# Design review: a nanobody against a MarR-type protein from Bacillales

The target is an HTH marR-type domain-containing protein from Bacillales, and the sequence used here may be a single domain of it. The binder is a nanobody (VHH) of 125 residues.

Target sequence: MNMKRNDYHLDDSLGYKLFQASRLMNSRLNRNFKDNDFNLSYEQWQVLSRLFDEDGQTQNQLAIRNERDQAGISRLIDNLIKRNLVRRVPQKDDRRVNLIYLTEETKAVQHELEALATMTINQASMNIDPKELEITLRILDQIRKNLE

Starting nanobody: QVQLQESGGGLVQAGGSLRLSCTTSGFTSNPYLLSWFRQAPGEEREFVGAIRVRNGITYYADSVKGRFTISRDNAKNTFYLQMNSLKTEDTAVYYCAAAERMPFAFMRAEAYAYWGQGTQVTVSS

Here is the predicted structure of the unmutated complex.
């Protein structure tokens, strides 16, 4: 009796390839920050990158934009404050609302951090045709849309 | 034993220029960040600027941007503060400082373990 297995193989699966690519990119970004004396996690970088785009956001805005729950974002923000990366400031119009701002030190190193993030992307994209990379990014967007 | 020593302070007229030097010694490895601070009478030490030893990237306080330049002589363990277009408000004791690791609070004096003795800069009107 010849019973056929499904054609699923872990190493060739979409889920495994996405997991390993993401893990390796995050690990490389962390190493690139460390090698340049910035001890930043990927999660910390995500928050800083959001604030570089628009300074002065609430914890809720940062939680939504980084797809994190309130407890997780709160712990991350507290750690960033302890490290002098951000500060918490009451909103002028409603002092019950706190806005998260970059420190002057963090603003001063913005271009270095963004250059390291760009370098990480370039390292990961080496020997990839730019047209194929563009297609890949669109495919990743569609995968997210299908699973939302 | 780690030592930092400033030199080059003095009296200069407003609009003039002055170059400070800081010589470093006694580090077991190169310091990571070299900085200048200043202190006017009755005030706390104020960040002026810094240079990263590895790659030469500089940071400046807004009050001195475009007027002051930090540079380093790779061969002499010396870094400099070139001060141009000096104002009477620049009158202070200038200190150099060093950190062995990148402190995210690098614009605060409390982040630095090693200090020079200071050199007086006086800008007359």
């Amino acid at each position: 009796m010849n019973m056929k297995r499904n054609d699923y193989h872990l190493d060739d699966s979409l889920g495994y390839k996405l997991f390993q690519a993401s893990r390796l990119m995050n690990s490389r970004l962390n190493r690139n920050f460390k090698d340049n004396d910035f001890n930043l996690s990927y999660e910390q970088w995500q928050v800083l990158s959001r604030l570089f785009d628009e300074d002065g956001q609430t914890q809720n805005q940062l939680a939504i934009r980084n797809e994190r729950d309130q407890a997780g974002i709160s712990r991350l923000i507290d750690n960033l404050i302890k490290r002098n990366l951000v500060r918490r400031v009451p909103q002028k119009d409603d002092r019950r609302v706190n806005l998260i701002y970059l420190t002057e030190e963090t603003k001063a190193v913005q271009h270095e951090l963004e250059a390291l993030a760009t370098m990480t992307i370039n390292q990961a994209s080496m020997n990839i045709d730019p047209k194929e990379l563009e297609i890949t990014l669109r495919i990743l967007d569609q995968i997210r849309k299908n699973l939302e | 034993q780690v030592q930092l020593q400033e030199s080059g302070g003095g009296l200069v007229q407003a609009g003039g220029s002055l170059r400070l030097s800081c010589t470093t010694s006694g580090f077991t490895s190169n310091p990571y960040l070299l900085s200048w601070f200043r202190q006017a009478p009755g005030e706390e030490r104020e960040f002026v600027g810094a240079i990263r030893v590895r790659n030469g990237i500089t940071y400046y306080a807004d009050s001195v941007k475009g007027r002051f330049t930090i540079s380093r002589d790779n061969a002499k363990n010396t870094f400099y503060l070139q001060m141009n277009s000096l104002k009477t408000e620049d009158t202070a004791v200038y200190y150099c400082a060093a950190a062995e690791r990148m402190p995210f609070a690098f614009m605060r004096a409390e982040a630095y373990a090693y200090w020079g003795q200071g050199t007086q800069v006086t800008v007359s009107s």

The site takes in three stretches of the target. One holds Asp35, Asn36, Asp37, Phe38 and Leu40, and another Arg83, Asn84 and Leu85, each passing from a helix into a loop. The third is a helical face made of Glu104, Glu105, Ala108, Val109 and Glu112.

All structures and all changes in binding described here are computed, not measured. Residues are numbered sequentially along each chain, without an antibody numbering scheme. Each step makes one mutation in the running best, initially the starting nanobody, and is judged against it.

## CDR3 at the target's loops, CDR2 at Asp37 and Glu112

Step 1 mutates the binder's phenylalanine 104 to tyrosine. This CDR3 residue lies against target Phe38, Leu40 and Leu85, and its backbone forms a hydrogen bond with Asn84. Due to the mutation, the predicted interaction is undermined, and the starting design stays in place. The variant cannot be placed reliably on the target, but a likely reason is that the added hydroxyl sits poorly among nonpolar side chains.

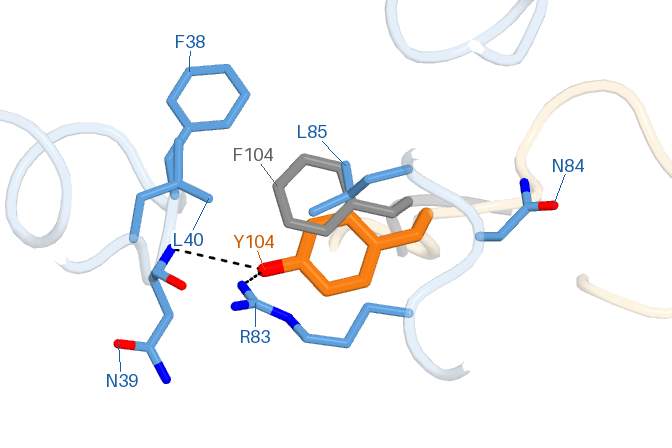
Binder phenylalanine 104 to tyrosine, with the old side chain in gray, the new one in orange and target residues, including Phe38, Leu40 and Leu85, in blue. Throughout, dashed lines are the polar contacts of just the one model drawn; a bond that most other predictions lack is treated as absent in the text.

Step 2 changes arginine 52 to alanine in CDR2. The arginine forms salt bridges with target Asp37 and Glu112, donates a hydrogen bond to the backbone of Asn36 and rests on Phe38. With alanine, the binder is expected to bind far less tightly, so Arg52 stays. No dependable bound arrangement emerges, plausibly because a methyl group has neither the reach nor the charge to link these acidic residues.

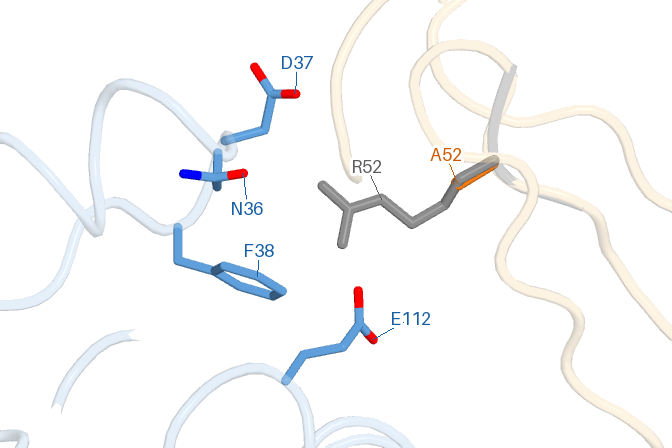
Binder arginine 52 to alanine, overlaid on the earlier design's pose, with target Asn36, Asp37, Phe38 and Glu112.

Step 3 takes isoleucine 57 to threonine, at a CDR2 position that leans on target Glu112. The modelled interaction between the target and the Thr57 variant is essentially unaffected, and the running best keeps isoleucine. The smaller, more polar threonine only grazes Glu112, which suggests that this packing contributes little.

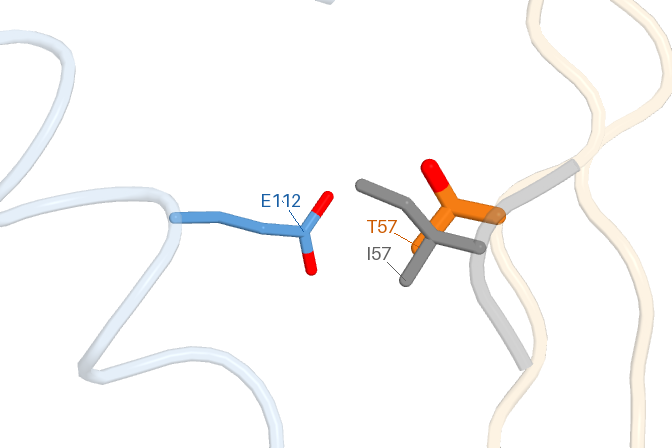
Binder isoleucine 57 to threonine, beside target Glu112.

Step 4 mutates tyrosine 59 to leucine, also in CDR2. The tyrosine lies across target Ala108, Val109 and Glu112 and forms a hydrogen bond with Glu112. The mutation is predicted to impair binding severely and is dropped. The variant's position on the target is uncertain. Leucine is hydrophobic but has no flat ring or hydroxyl, so nonpolar character alone seems insufficient against this helix.

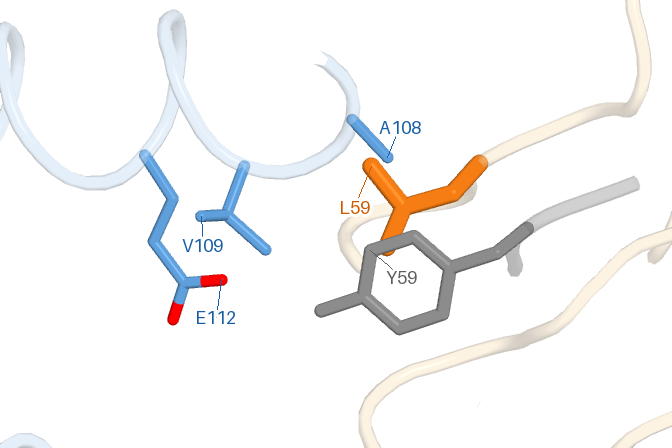
Binder tyrosine 59 to leucine, with target Ala108, Val109 and Glu112.

Step 5 changes tyrosine 59 to aspartate, putting a short acidic side chain where the ring meets the same target helix. Due to this mutation, the computed interaction is badly undermined, and tyrosine is retained. Again there is no trustworthy model of the complex. Aspartate presumably gives up the ring's packing, as leucine may, and its charge could also repel target Glu112.

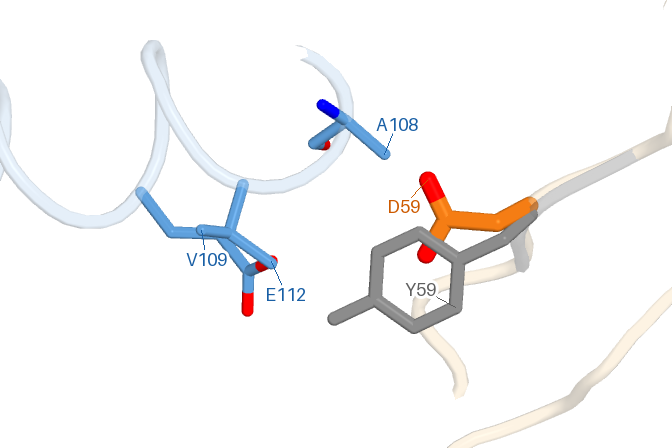
Binder tyrosine 59 to aspartate, overlaid on the earlier design's pose, with target Ala108, Val109 and Glu112.

## Around the target's Asp37 and Phe38

Step 6 mutates the binder's phenylalanine 104 to arginine, replacing the ring that meets target Phe38, Leu40 and Leu85. With arginine, the binder is expected to bind less tightly, and Phe104 remains. The new contacts cannot be assigned with confidence. Taken with the tyrosine result, this suggests that the patch prefers a wholly nonpolar partner, even though much of the wider site is acidic.

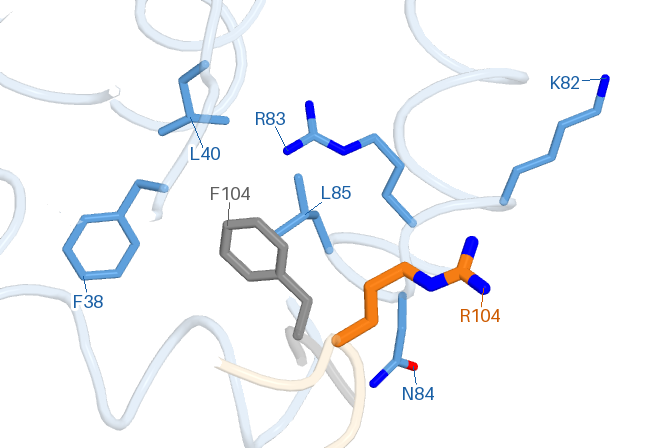
Binder phenylalanine 104 to arginine, with target Phe38, Leu40 and Lys82 through Leu85.

Step 7 changes methionine 102 to phenylalanine in CDR3, where the methionine only brushes target Asp37. The predicted interaction between the target and the Phe102 variant benefits, and this variant becomes the running best. The ring settles against both Asp37 and Phe38, while binder Arg54 loses its hydrogen bond to the backbone of target Asp35. A broad, rigid ring probably covers this surface better than a flexible methionine, enough to outweigh the lost bond.

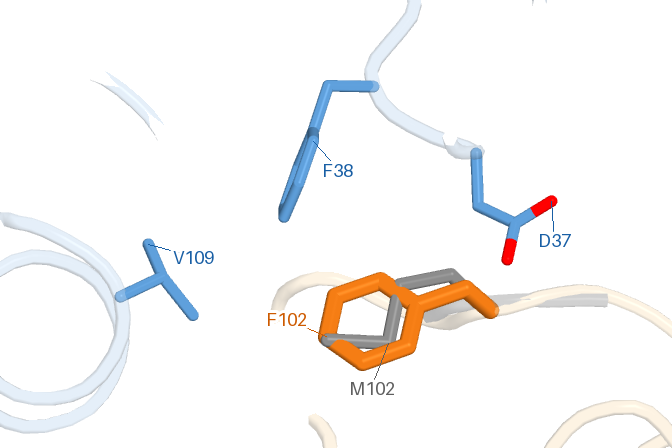
Binder methionine 102 to phenylalanine, with target Asp37, Phe38 and Val109.

Step 8 takes the binder's arginine 52 to tyrosine. In the running best, the arginine pairs with target Asp37 and Glu112 and lies against Phe38. Tyrosine is predicted to impair binding greatly and is not carried forward. The variant has no well-defined placement. Since a large aromatic residue fares poorly here just as alanine does, the position appears to depend on arginine's charge and reach more than on bulk.

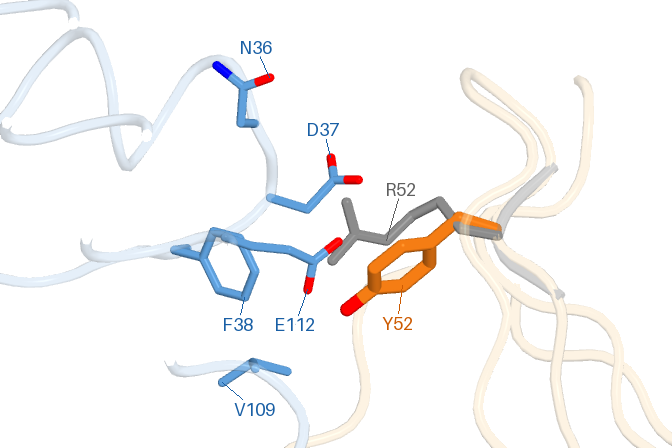
Binder arginine 52 to tyrosine, overlaid on the earlier design's pose, with target residues including Asp37, Phe38 and Glu112.

Step 9 mutates tyrosine 32 to alanine in CDR1, where the tyrosine rests against target Asp37. Due to the mutation, the modelled interaction is reinforced, and Ala32 joins Phe102 in the running best. Alanine makes no lasting contact with the target, so the contacts do not explain the gain. One possibility is that removing the ring eases crowding around Asp37, which binder Phe102 now also touches.

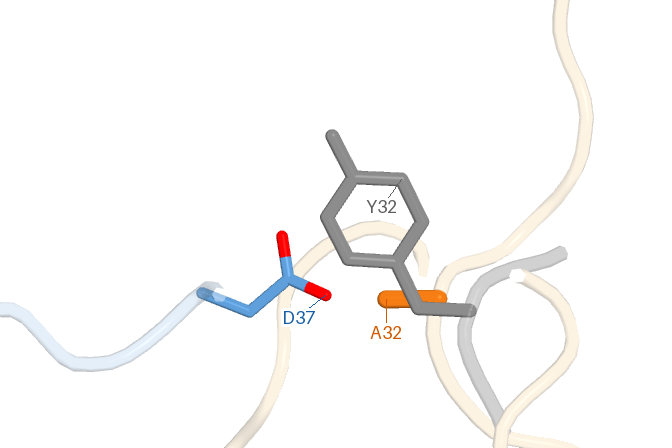
Binder tyrosine 32 to alanine, near target Asp37.

## Asn84 and the helix from Glu104 to Glu112

Step 10 changes arginine 108 to lysine in CDR3. The arginine has only glancing contact with target Asn84 and Glu105. With lysine, the binder is expected to bind about as tightly, so Arg108 stays. Lysine does form a hydrogen bond with Asn84 and a salt bridge with Glu105. Such polar pairs may bring little net gain when they replace similar interactions with water.

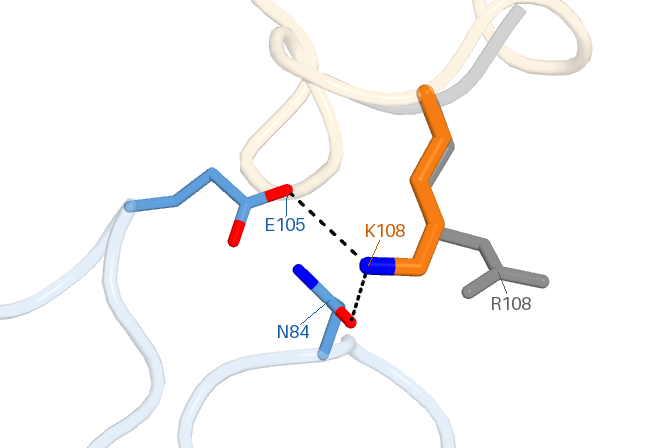
Binder arginine 108 to lysine, with target Asn84 and Glu105.

Step 11 mutates alanine 105 to phenylalanine, at a CDR3 position that sits against target Asn84. The computed interaction between the target and the Phe105 variant suffers heavily, and alanine is kept. The ring still touches Asn84 but finds no further partner. The contacts alone do not account for so large a loss, though there may be too little room for a ring without straining the binder's loop.

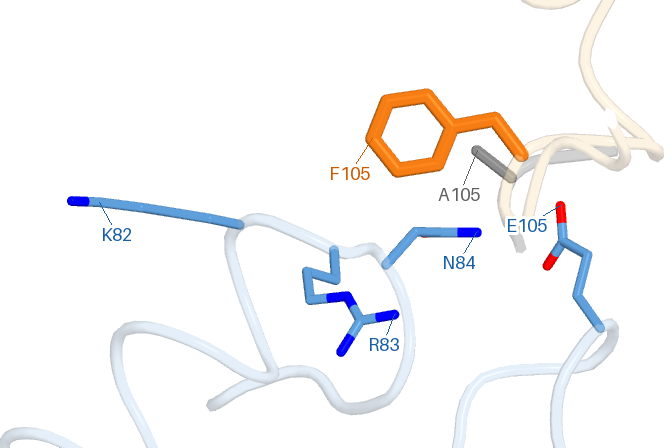
Binder alanine 105 to phenylalanine, with target Lys82, Arg83, Asn84 and Glu105.

Step 12 takes methionine 107 to tyrosine. This CDR3 methionine lies along target Glu104 and Glu105, and its backbone forms a hydrogen bond with Glu105. The mutation is predicted to impair binding sharply and is set aside. The model gives no firm position for the variant. A stiff, wide ring may be unable to follow the surface as methionine does, and could pull the backbone away from Glu105.

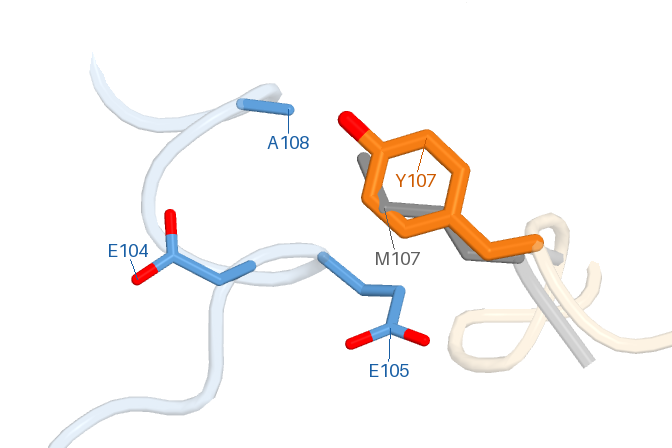
Binder methionine 107 to tyrosine, with target Glu104, Glu105 and Ala108.

Step 13 changes the neighbouring phenylalanine 106 to tryptophan, enlarging a binder ring that contacts target Glu105. Due to this mutation, the predicted interaction is undermined, and Phe106 stays. Tryptophan reaches target Ala108 as well as Glu105. Elsewhere, however, binder Arg52 comes off target Phe38, and binder Arg54 loses its packing and hydrogen bond with target Asn36. The larger ring may shift the nanobody enough to loosen CDR2.

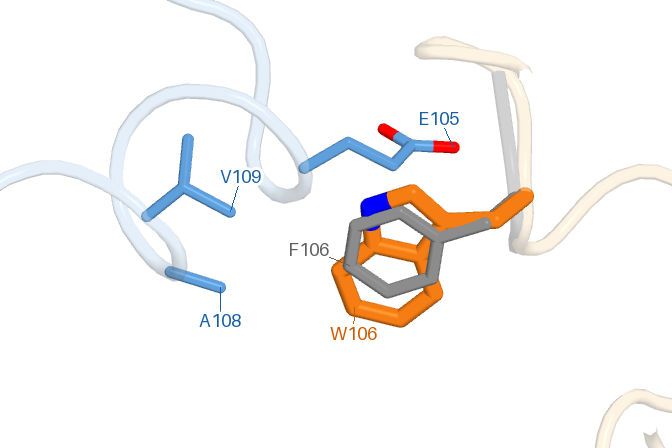
Binder phenylalanine 106 to tryptophan, with target Glu105, Ala108 and Val109.

Step 14 mutates the binder's tyrosine 59 to glycine. The tyrosine covers target Ala108, Val109 and Glu112, with a hydrogen bond to the glutamate. With glycine, the binder is expected to bind far less tightly, and the running best is unchanged. No reliable complex is obtained. Leucine, aspartate and glycine differ widely yet all bring large losses, which points to a need for tyrosine's ring, its hydroxyl or both.

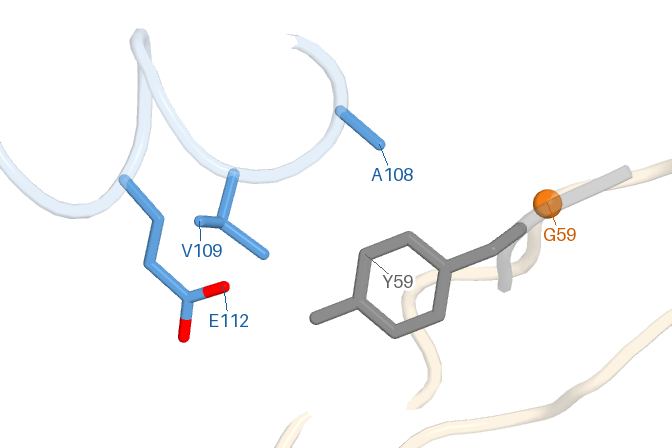
Binder tyrosine 59 to glycine, with target Ala108, Val109 and Glu112.

## CDR2 at Asn36, and the CDR3 loop

Step 15 changes arginine 54 to histidine in CDR2. At this stage the arginine lies against target Asn36, forms a hydrogen bond with it and makes a salt bridge with Asp37. The modelled interaction between the target and the His54 variant is largely unaffected, and Arg54 is retained. Histidine merely skims Asp35 and Asp37. The bonds made by Arg54 therefore look dispensable, in contrast to those of Arg52, even though both arginines reach Asp37.

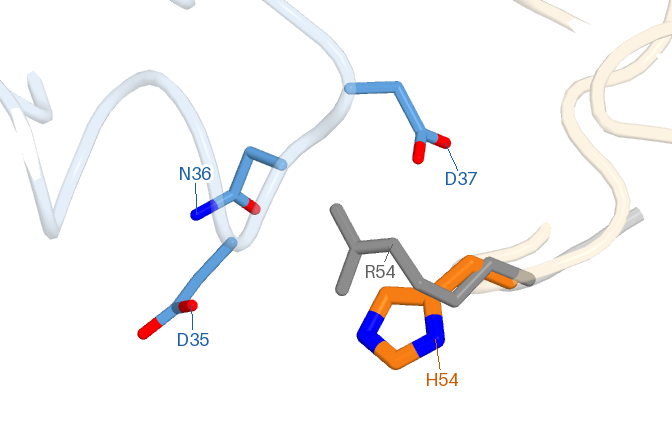
Binder arginine 54 to histidine, with target Asp35, Asn36 and Asp37.

Step 16 takes the binder's alanine 105 to serine, at the position that abuts target Asn84. Serine is predicted to make little or no difference to binding, and alanine stays. The contact with Asn84 persists, and the hydroxyl adds no hydrogen bond to the target. Alongside the phenylalanine result, this suggests that small size matters more here than polarity.

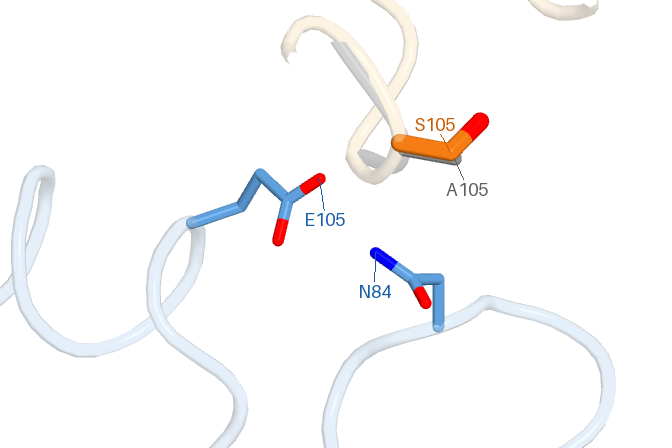
Binder alanine 105 to serine, with target Asn84 and Glu105.

Step 17 mutates proline 103 to aspartate, at a CDR3 position with no consistent target contact. Due to the mutation, the computed interaction is reinforced, and Asp103 enters the running best. Aspartate has no stable contact either, but binder Phe106 now also rests on target Val109. The effect is probably indirect: replacing proline frees the backbone, which may let the loop seat its aromatic residues better. Whether the negative charge matters is untested.

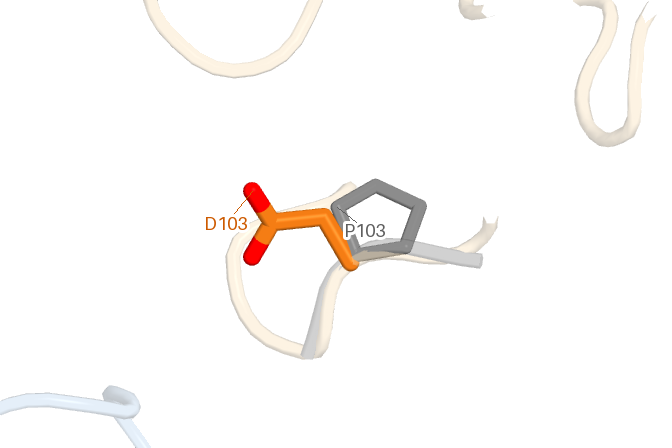
Binder proline 103 to aspartate, with no target residue close enough to be drawn.

Step 18 changes alanine 99 to leucine, at another CDR3 position that does not regularly touch the target. With leucine, the binder is expected to bind about as tightly, and the mutation is not kept. Leucine likewise finds no lasting partner on the target. Binder Phe104 loses a contact with target Arg83, apparently at little cost.

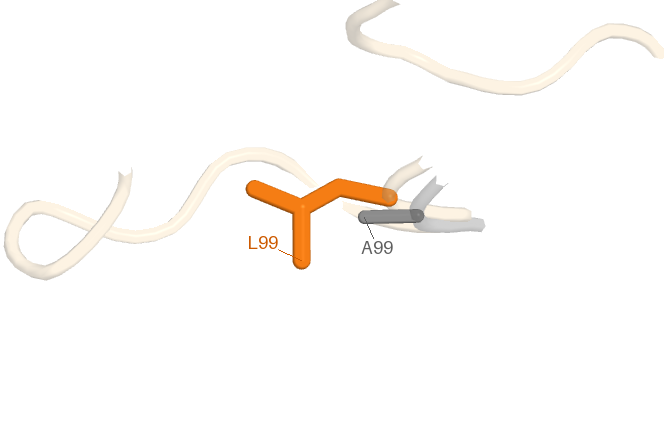
Binder alanine 99 to leucine, with no target residue near enough to appear.

## The interface as a whole

The best design in the series carries tyrosine 32 to alanine, methionine 102 to phenylalanine and proline 103 to aspartate. It is predicted to bind far better than the starting nanobody, and its interface is modelled with confidence.

Its sequence: QVQLQESGGGLVQAGGSLRLSCTTSGFTSNPALLSWFRQAPGEEREFVGAIRVRNGITYYADSVKGRFTISRDNAKNTFYLQMNSLKTEDTAVYYCAAAERFDFAFMRAEAYAYWGQGTQVTVSS

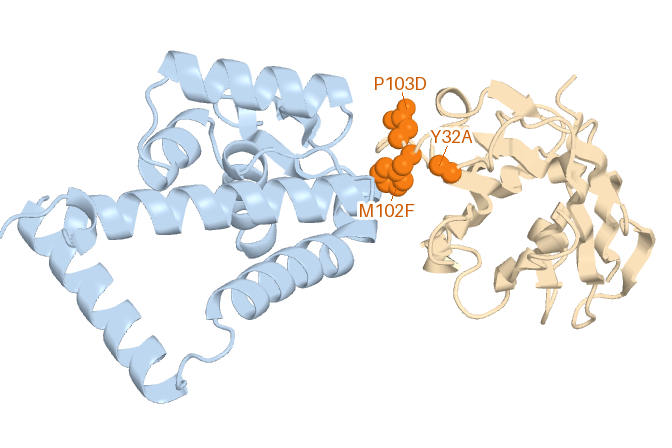
The whole final complex, with the target in pale blue, the binder in pale orange and the side chains that differ from the start as orange spheres.

The predictions favor a binder anchored through both CDR2 and CDR3. In CDR2 they call for arginine at 52, spanning target Asp37 and Glu112, and tyrosine at 59, lying on the helix at Ala108, Val109 and Glu112. In CDR3 they favor phenylalanine at 102 against target Asp37 and Phe38, at 104 against Phe38, Leu40 and Leu85, and at 106 against Glu105 and Val109. They also favor a small residue at binder position 105 and a flexible methionine at 107. Away from direct contact, alanine is preferred to tyrosine at 32, and aspartate to proline at 103.

Binder positions 54, 57, 99 and 108 each tolerate the one alternative tried, without a predicted gain. The changes to avoid, on these predictions, are replacing Arg52 or Tyr59, adding a polar or charged group at 104, and putting bulkier rings at 105, 106 or 107.